Student: The target is the hydrogenase maturation factor HypA from Chlorobiales: MSIAMSIVEIVTAKANEEHAEKINMIEIEIGSLAGVQREALEFCMESACKGTLADSAAVTIHELAALARCEECGYEFQPDFFFSRCSECGGFRVKIVQGKELKIRSINID

The starting binder is a nanobody: QVQLVESGGGLVQTGDSLRLSCAASGRDFYITMMGWFRQAPGKERELVAAIQWSSGRTYYADFAKGRFTISRDNAKNMLYLRMSSLKPEDTAVYYCAAPAYDPAEIDEDPGEYWGQGTQVTVSS

Computed backbone of the complex, before any changes:
């Protein structure tokens, strides 16, 4: 719920800044490591949008696969956890390059 | 801001058990997972165990399997590590860590938060 409320607050502020009277669509990106289930967020967004400029907005959620790169050997792999170690060399110095997303991709307004 | 505070460390004998706790506090934020790390003098910090916050799925380093148990209490925002059959090589500073999203700044990457650490010393 608090994630959905934050999204609606952010898009409402942006819409007001543009002097819009209605938000028609909200595009969201979630990475697989963010721990947010798509269906749960969809449900919470319906409740959070009620009574706002986004009341009736179409919500689209894009899921992004995780990708990490080992800083020891350069190997790229798909991590299971935030703290995964390299599947090639076993090192723990790993940079997550994709999959941490929890952000607003775009909105469509009137 | 998330604050992580470890407790439960101390001096114990080989073969003893010890339970570490980590309290997470602060304003509303979304923790996706938490983990325990340890660092012995002159060595790199290494993962001990991790747990996904909502699902409870766990991960253990090879040296911890069968001896250590990670758990959490979502309602109290507490992370635990029960360590049994302790060995001198388990001597280290133990840290809890969490990536966490700030609901007020959802478009930002998650912050990486660490406790100050708690010392565990296992004598032979």
């Amino acid at each position: 719920m608090s994630i959905a409320m934050s999204i609606v607050e952010i898009v409402t502020a942006k819409a007001n800044e543009e002097h819009a009277e209605k938000i028609n669509m909200i595009e969201i990106e979630i990475g697989s490591l963010a721990g947010v289930q798509r269906e749960a967020l969809e449900f919470c967004m319906e409740s959070a949008c009620k009574g706002t400029l986004a009341d009736s907005a179409a919500v689209t959620i894009h899921e992004l696969a995780a990708l990490a790169r080992c800083e020891e050997c350069g190997y790229e792999f798909q991590p299971d956890f935030f703290f995964s170690r390299c599947s090639e060399c076993g090192g723990f110095r790993v940079k997550i390059v994709q999959g941490k997303e929890l952000k607003i991709r775009s909105i469509n307004i009137d | 801001q998330v604050q992580l505070v470890e407790s439960g460390g101390g001096l114990v004998q080989t073969g003893d058990s010890l339970r570490l706790s980590c309290a997470a506090s602060g304003r509303d934020f979304y923790i996706t997972m938490m983990g325990w790390f340890r660092q012995a003098p002159g060595k790199e910090r290494e993962l001990v165990a991790a747990i996904q916050w909502s699902s409870g799925r766990t991960y253990y380093a090879d040296f911890a399997k069968g001896r250590f148990t990670i758990s959490r209490d979502n309602a109290k925002n507490m992370l635990y590590l029960r360590m049994s059959s302790l060995k001198p090589e388990d001597t280290a500073v133990y840290y809890c860590a969490a990536p966490a999203y700030d609901p007020a700044e959802i478009d930002e990457d998650p912050g990486e938060y660490w406790g100050q650490g708690t010392q565990v010393t296992v004598s032979s």

Tutor: All structures and binding effects here are computational predictions, with no experimental measurements behind them.

Student: Numbering each chain sequentially, what happens to affinity with leucine in place of the binder's Pro99?

Tutor: Predicted affinity falls sharply. Pro99, in CDR3, rests against the target's Phe82 and Phe83, and with leucine no reliable binding arrangement emerges. Proline's compact ring may both fit there and hold the loop in shape.

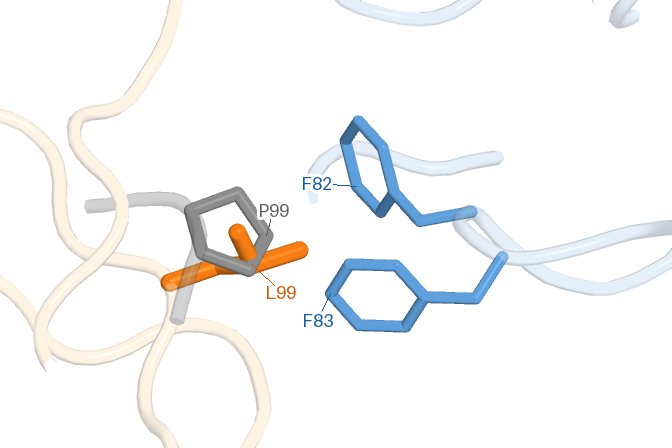
Leucine in place of Pro99 near target Phe82 and Phe83, with the old side chain gray, the new one orange and target residues blue. Throughout, dashed lines are the polar contacts of just the one model drawn; some don't hold up in repeat predictions, and the text doesn't count them.

Student: How does threonine in place of the binder's Asp109 affect binding strength?

Tutor: Predicted strength decreases. Either CDR3 residue only grazes the target's Lys100, though removing a negative charge near lysine may matter. Elsewhere, the binder's Tyr30 and Thr32 lose hydrogen bonds to the target backbone.

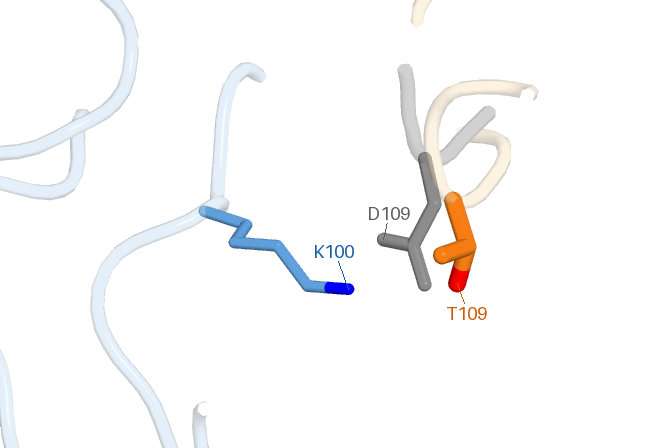
Threonine in place of Asp109, near target Lys100.

Student: Is a variant with methionine in place of the binder's Tyr101 better or worse than the current lead?

Tutor: Far worse, by prediction. This CDR3 tyrosine lies against the target's Ala34 and Leu102 and hydrogen-bonds to its Lys100 backbone. Methionine leaves no credible modelled complex, perhaps because it lacks the broad ring and hydroxyl.

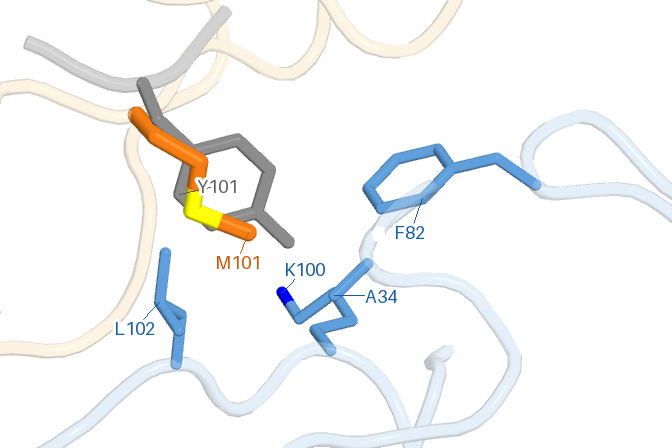
Methionine in place of Tyr101, with target Ala34, Phe82, Lys100 and Leu102.

Student: True or false: serine in place of Arg57, plus alanine in place of Pro99, costs the binder some binding.

Tutor: True; the predicted loss is large, and the binder finds no dependable placement. Arg57, in CDR2, has no consistent target contact here, while Pro99 meets the target's Phe82 and Phe83. I suspect the proline's removal, but the substitutions come together.

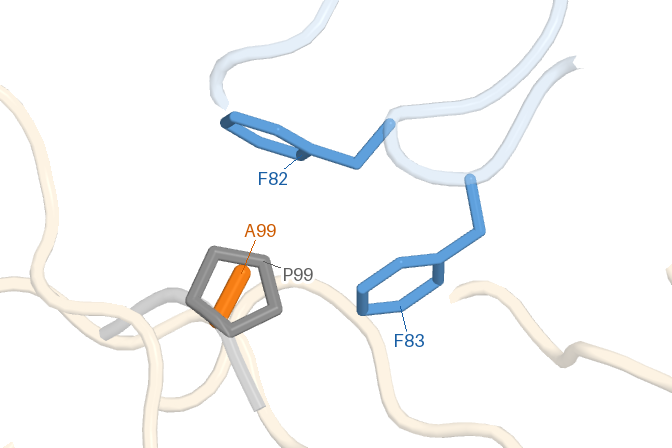
Alanine in place of Pro99, beside target Phe82 and Phe83.

Student: What does glutamate in place of the binder's Met33 do to affinity?

Tutor: Predicted affinity rises, making this the current lead. Like methionine, this CDR1 glutamate lies along the target's Phe81, Phe82 and Phe83, but it adds hydrogen bonds to the backbone of the latter two. Even an oily loop has backbone NH groups, which a carboxylate can accept bonds from. The binder's Gln52 and Arg57 also pick up the target's Asp80.

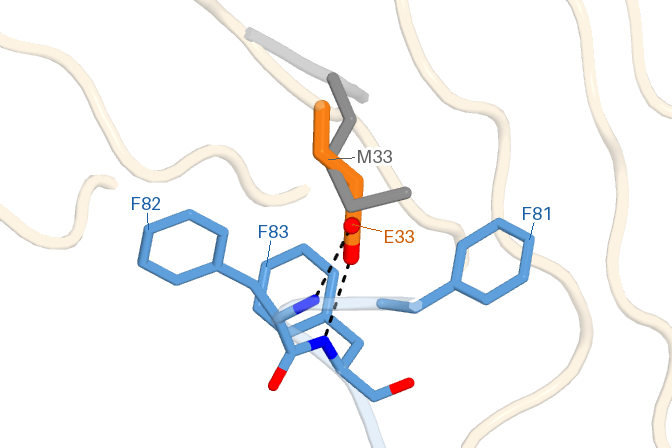
Glutamate in place of Met33, with target Phe81, Phe82 and Phe83.

Student: What is the impact on the binder of phenylalanine in place of Glu33 and glutamate in place of Asp107?

Tutor: Computed binding strength decreases greatly. Phe33 touches the target's Leu33, Phe81 and Phe82, but gives up the backbone hydrogen bonds. In CDR3, Glu107 gains a salt bridge to the target's Lys14, yet the binder shifts and its Tyr30 loses its bonds to target Ala34 and Gly35. Neither substitution can be blamed alone.

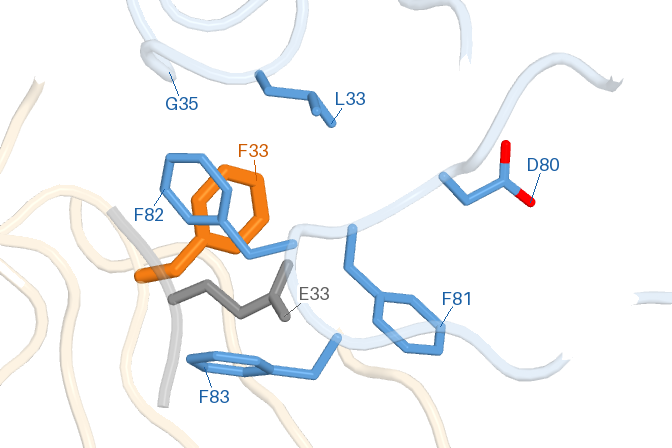
Phenylalanine in place of Glu33, with target Leu33 and Phe81 to Phe83.

Student: Should I expect better or worse binding with leucine in place of the binder's Ile106?

Tutor: Better; predicted binding improves, and Leu106 joins Glu33 in the current lead. This CDR3 residue keeps its hydrophobic contacts with the target's Ile10 and Leu102 and adds a backbone-to-backbone hydrogen bond with Ile104. Branching farther from the main chain may let it settle against that strand. The binder's Glu44 also gains a salt bridge to target Arg93.

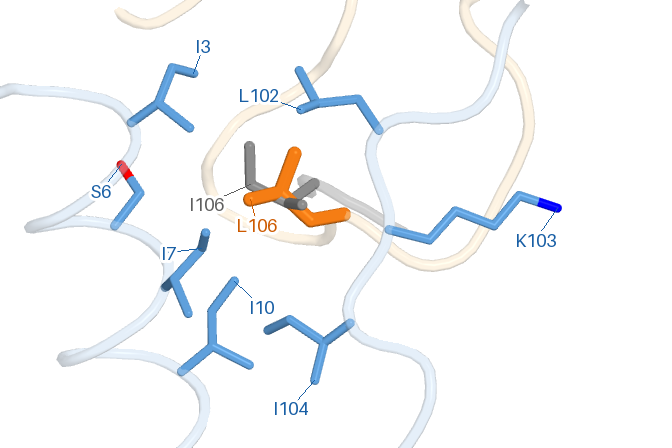
Leucine in place of Ile106, with target Ile10, Leu102 and Ile104.

Student: True or false: asparagine in place of the binder's Asp107 sacrifices binding.

Tutor: False; predicted binding is retained, and the current lead stays. Asp107 has no lasting contact in this design, and asparagine merely brushes the target's Lys103, so the charge seems dispensable.

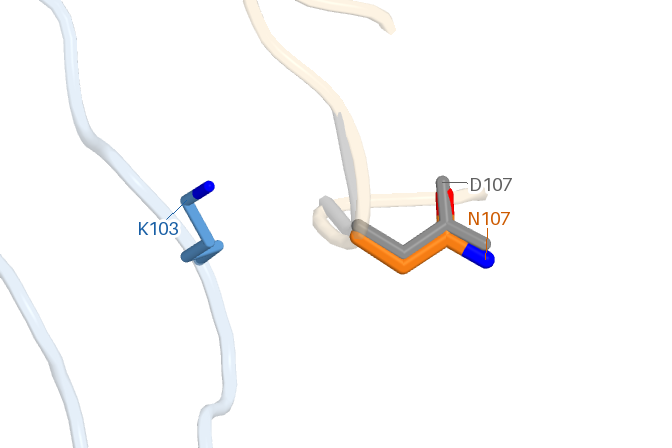
Asparagine in place of Asp107, near target Lys103.

Student: What happens to affinity with leucine in place of the binder's Gln52?

Tutor: Predicted affinity holds steady, so glutamine stays. In CDR2, leucine keeps the contact with the target's Phe81 but drops the hydrogen bond to its Asp80 backbone. The binder's Thr32 loses its backbone bonds too, so these apparently can go without much cost.

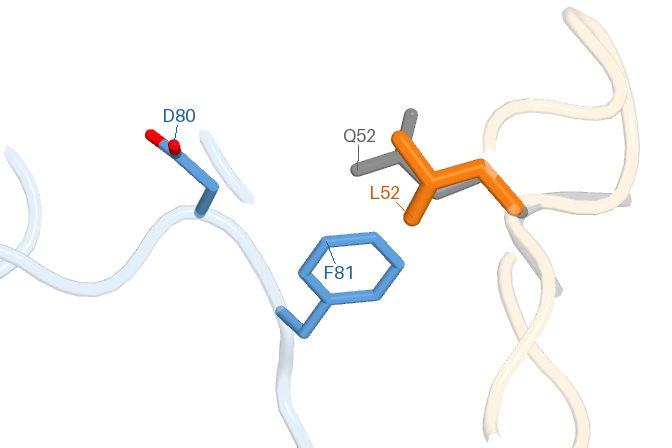
Leucine in place of Gln52, with target Asp80 and Phe81.

Student: How does aspartate in place of the binder's Leu106 affect binding strength?

Tutor: Modelled strength decreases. Aspartate touches the target's Ile10 and Ile104, but loses the Leu102 contact and the backbone bond to Ile104. A charge probably sits poorly among these hydrocarbon side chains.

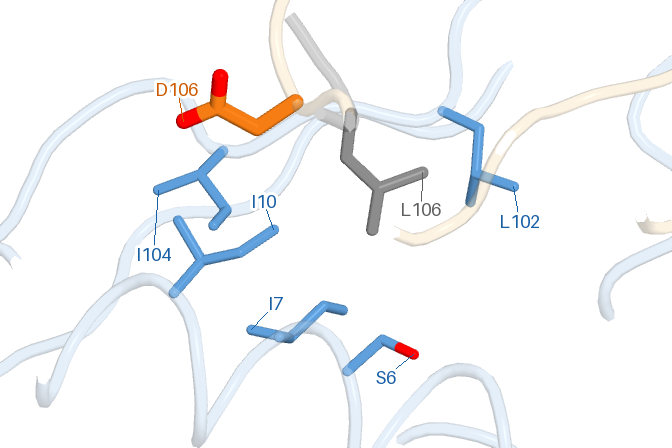
Aspartate in place of Leu106, with target Ile10, Leu102 and Ile104.

Student: Would valine in place of the binder's Tyr59 be better or worse?

Tutor: Neither; predicted binding is about the same, and tyrosine stays. Both touch the target's Phe81 from CDR2, which suggests that a small hydrophobic side chain suffices.

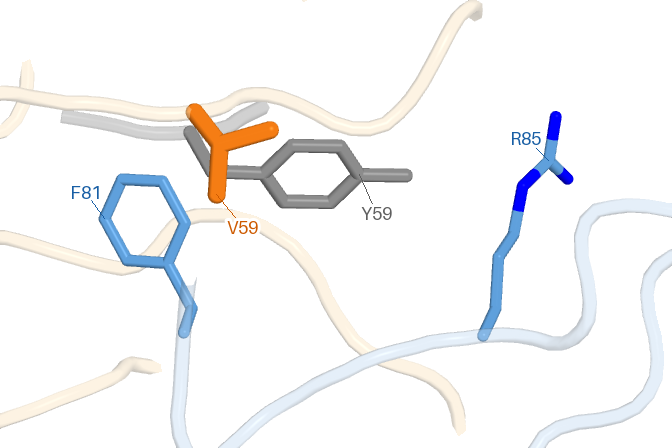
Valine in place of Tyr59, with target Phe81 and Arg85.

Student: True or false: tryptophan in place of the binder's Pro110 weakens binding.

Tutor: True, and the predicted loss is large. This CDR3 proline sits against the target's Phe82 and Lys100. Tryptophan trades Phe82 for Ala34 and bonds to the Lys100 backbone, while the binder's Tyr30 and Thr32 lose their bonds to Ala34. Its bulk may disturb the neighbouring loops.

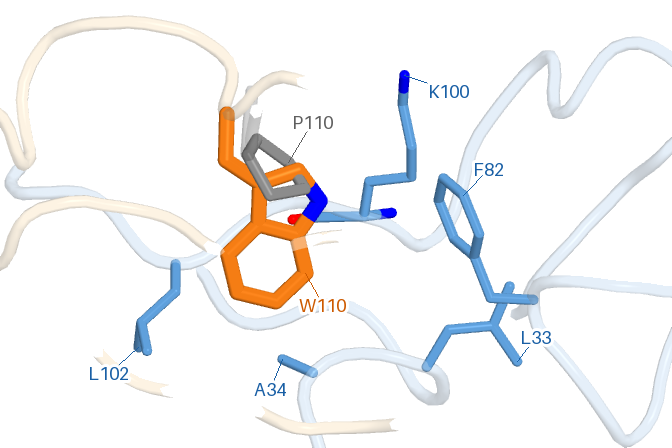
Tryptophan in place of Pro110, with target Ala34, Phe82 and Lys100.

Student: What becomes of affinity with aspartate in place of the binder's Glu33?

Tutor: Computed affinity falls. Aspartate keeps its contact and backbone bond with the target's Phe82, but loses Phe81 and Phe83. The charge is the same and the chain one carbon shorter, so reach appears to matter.

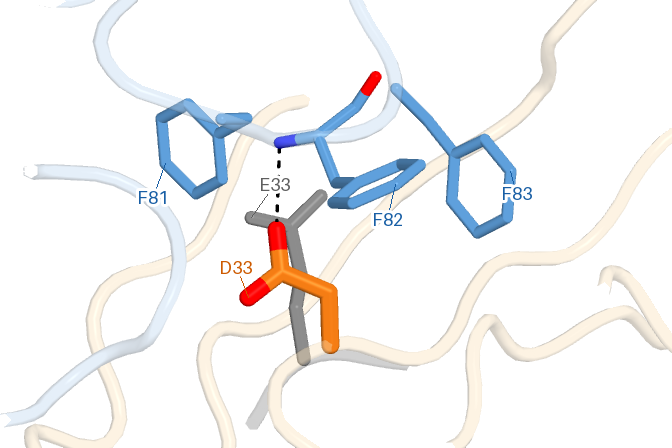
Aspartate in place of Glu33, with target Phe81, Phe82 and Phe83.

Student: What is the impact of proline in place of the binder's Ala98?

Tutor: Predicted binding strength decreases steeply, with no convincing complex. Ala98, early in CDR3, only skims the target's Phe83, so lost contact explains little. Proline may distort the backbone leading into the loop.

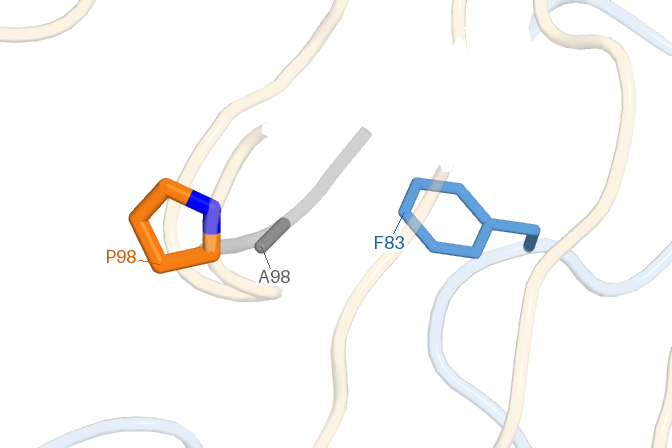
Proline in place of Ala98, near target Phe83.

Student: And is arginine in place of Ala98 better or worse than the current lead?

Tutor: Neither; predicted binding is similar, so alanine stays. Arginine also just skims the target's Phe83, while contacts elsewhere come and go. Room for so large a residue suggests that proline's problem is backbone geometry.

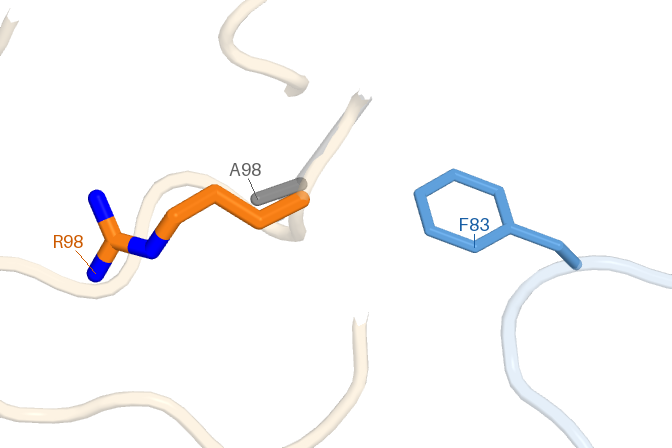
Arginine in place of Ala98, near target Phe83.

Student: True or false: tyrosine in place of Glu33, with isoleucine in place of Leu106, costs the binder some binding.

Tutor: True; predicted binding drops heavily. Tyr33 reaches the target's Leu33 and Gly35 but loses the bonds to the Phe82 and Phe83 backbone. Ile106 keeps hydrophobic contact but loses its bond to target Ile104. The binder's Tyr30 loses its backbone bonds, as in the Phe33 variant, hinting that a ring crowds this spot, though neither ring appears on its own.

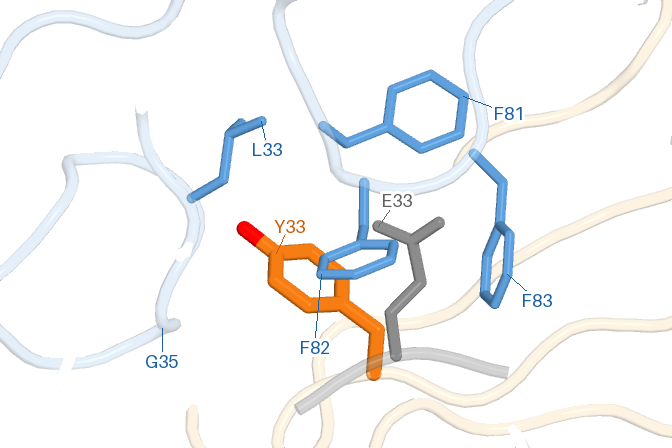
Tyrosine in place of Glu33, with target Leu33, Gly35 and Phe81 to Phe83.

Student: What happens to the binder's affinity with glutamine in place of Arg57 and glutamine in place of Pro103?

Tutor: Predicted affinity rises, and both enter the current lead. In CDR3, Pro103 only grazes the target's Ser6 and Ile10, whereas Gln103 lies against Ile3 and Ser6 and hydrogen-bonds to Ser6 and the Met1 backbone. Gln57 keeps the target's Phe81 but gives up arginine's salt bridge to Asp80. The new bonds plausibly drive the gain, but the pair cannot be separated.

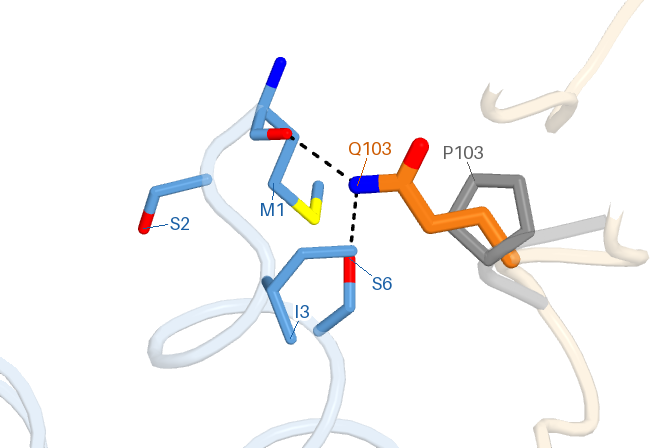
Glutamine in place of Pro103, with target Met1, Ser2, Ile3 and Ser6.

Student: How does isoleucine in place of the binder's Tyr30 affect binding strength?

Tutor: Predicted strength decreases. This CDR1 tyrosine rests on the target's Ile3 and Leu102 and hydrogen-bonds to the backbone of Ala34 and Gly35. Isoleucine hardly reaches the first pair and loses the bonds, so length and a polar tip both seem useful.

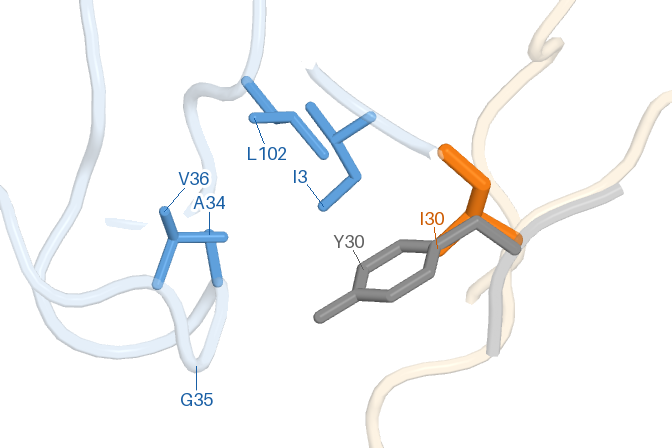
Isoleucine in place of Tyr30, with target Ile3, Ala34, Gly35 and Leu102.

Student: Which design comes out best overall?

Tutor: The one carrying Glu33, Gln57, Gln103 and Leu106, predicted to bind far better than the starting nanobody: QVQLVESGGGLVQTGDSLRLSCAASGRDFYITEMGWFRQAPGKERELVAAIQWSSGQTYYADFAKGRFTISRDNAKNMLYLRMSSLKPEDTAVYYCAAPAYDQAELDEDPGEYWGQGTQVTVSS

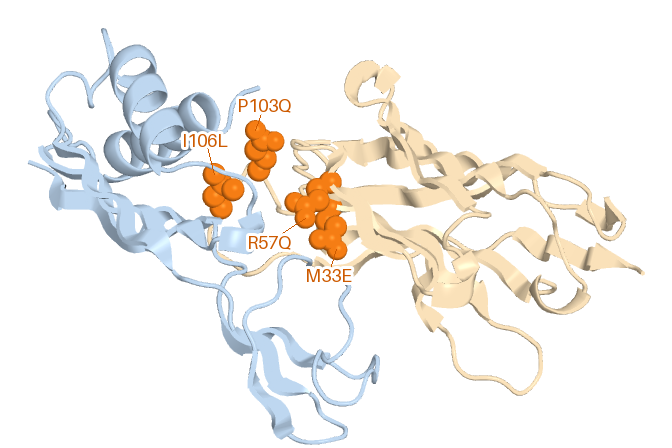
The final complex, with the target pale blue, the binder pale orange and side chains that differ from the start as orange spheres.

Student: So what does this target want from a binder?

Tutor: The predictions favor covering its hydrophobic patches while hydrogen-bonding to the backbone beside them. At the target's Phe81 to Phe83 loop, they favor binder Glu33, long enough to do both, with prolines at 99 and 110. Around the target's Ala34 and Leu102, they favor tyrosines at binder positions 30 and 101. Binder position 106 suits leucine, against target Ile10 and Ile104, and glutamine at 103 appears to suit the target's N-terminus, with the caveat that it arrives alongside Gln57.

Binder positions 52, 59, 98 and 107 tolerate some change. The predictions discourage aspartate at 33 or 106, proline at 98, threonine at 109, tryptophan at 110 and, less certainly, aromatic rings at 33.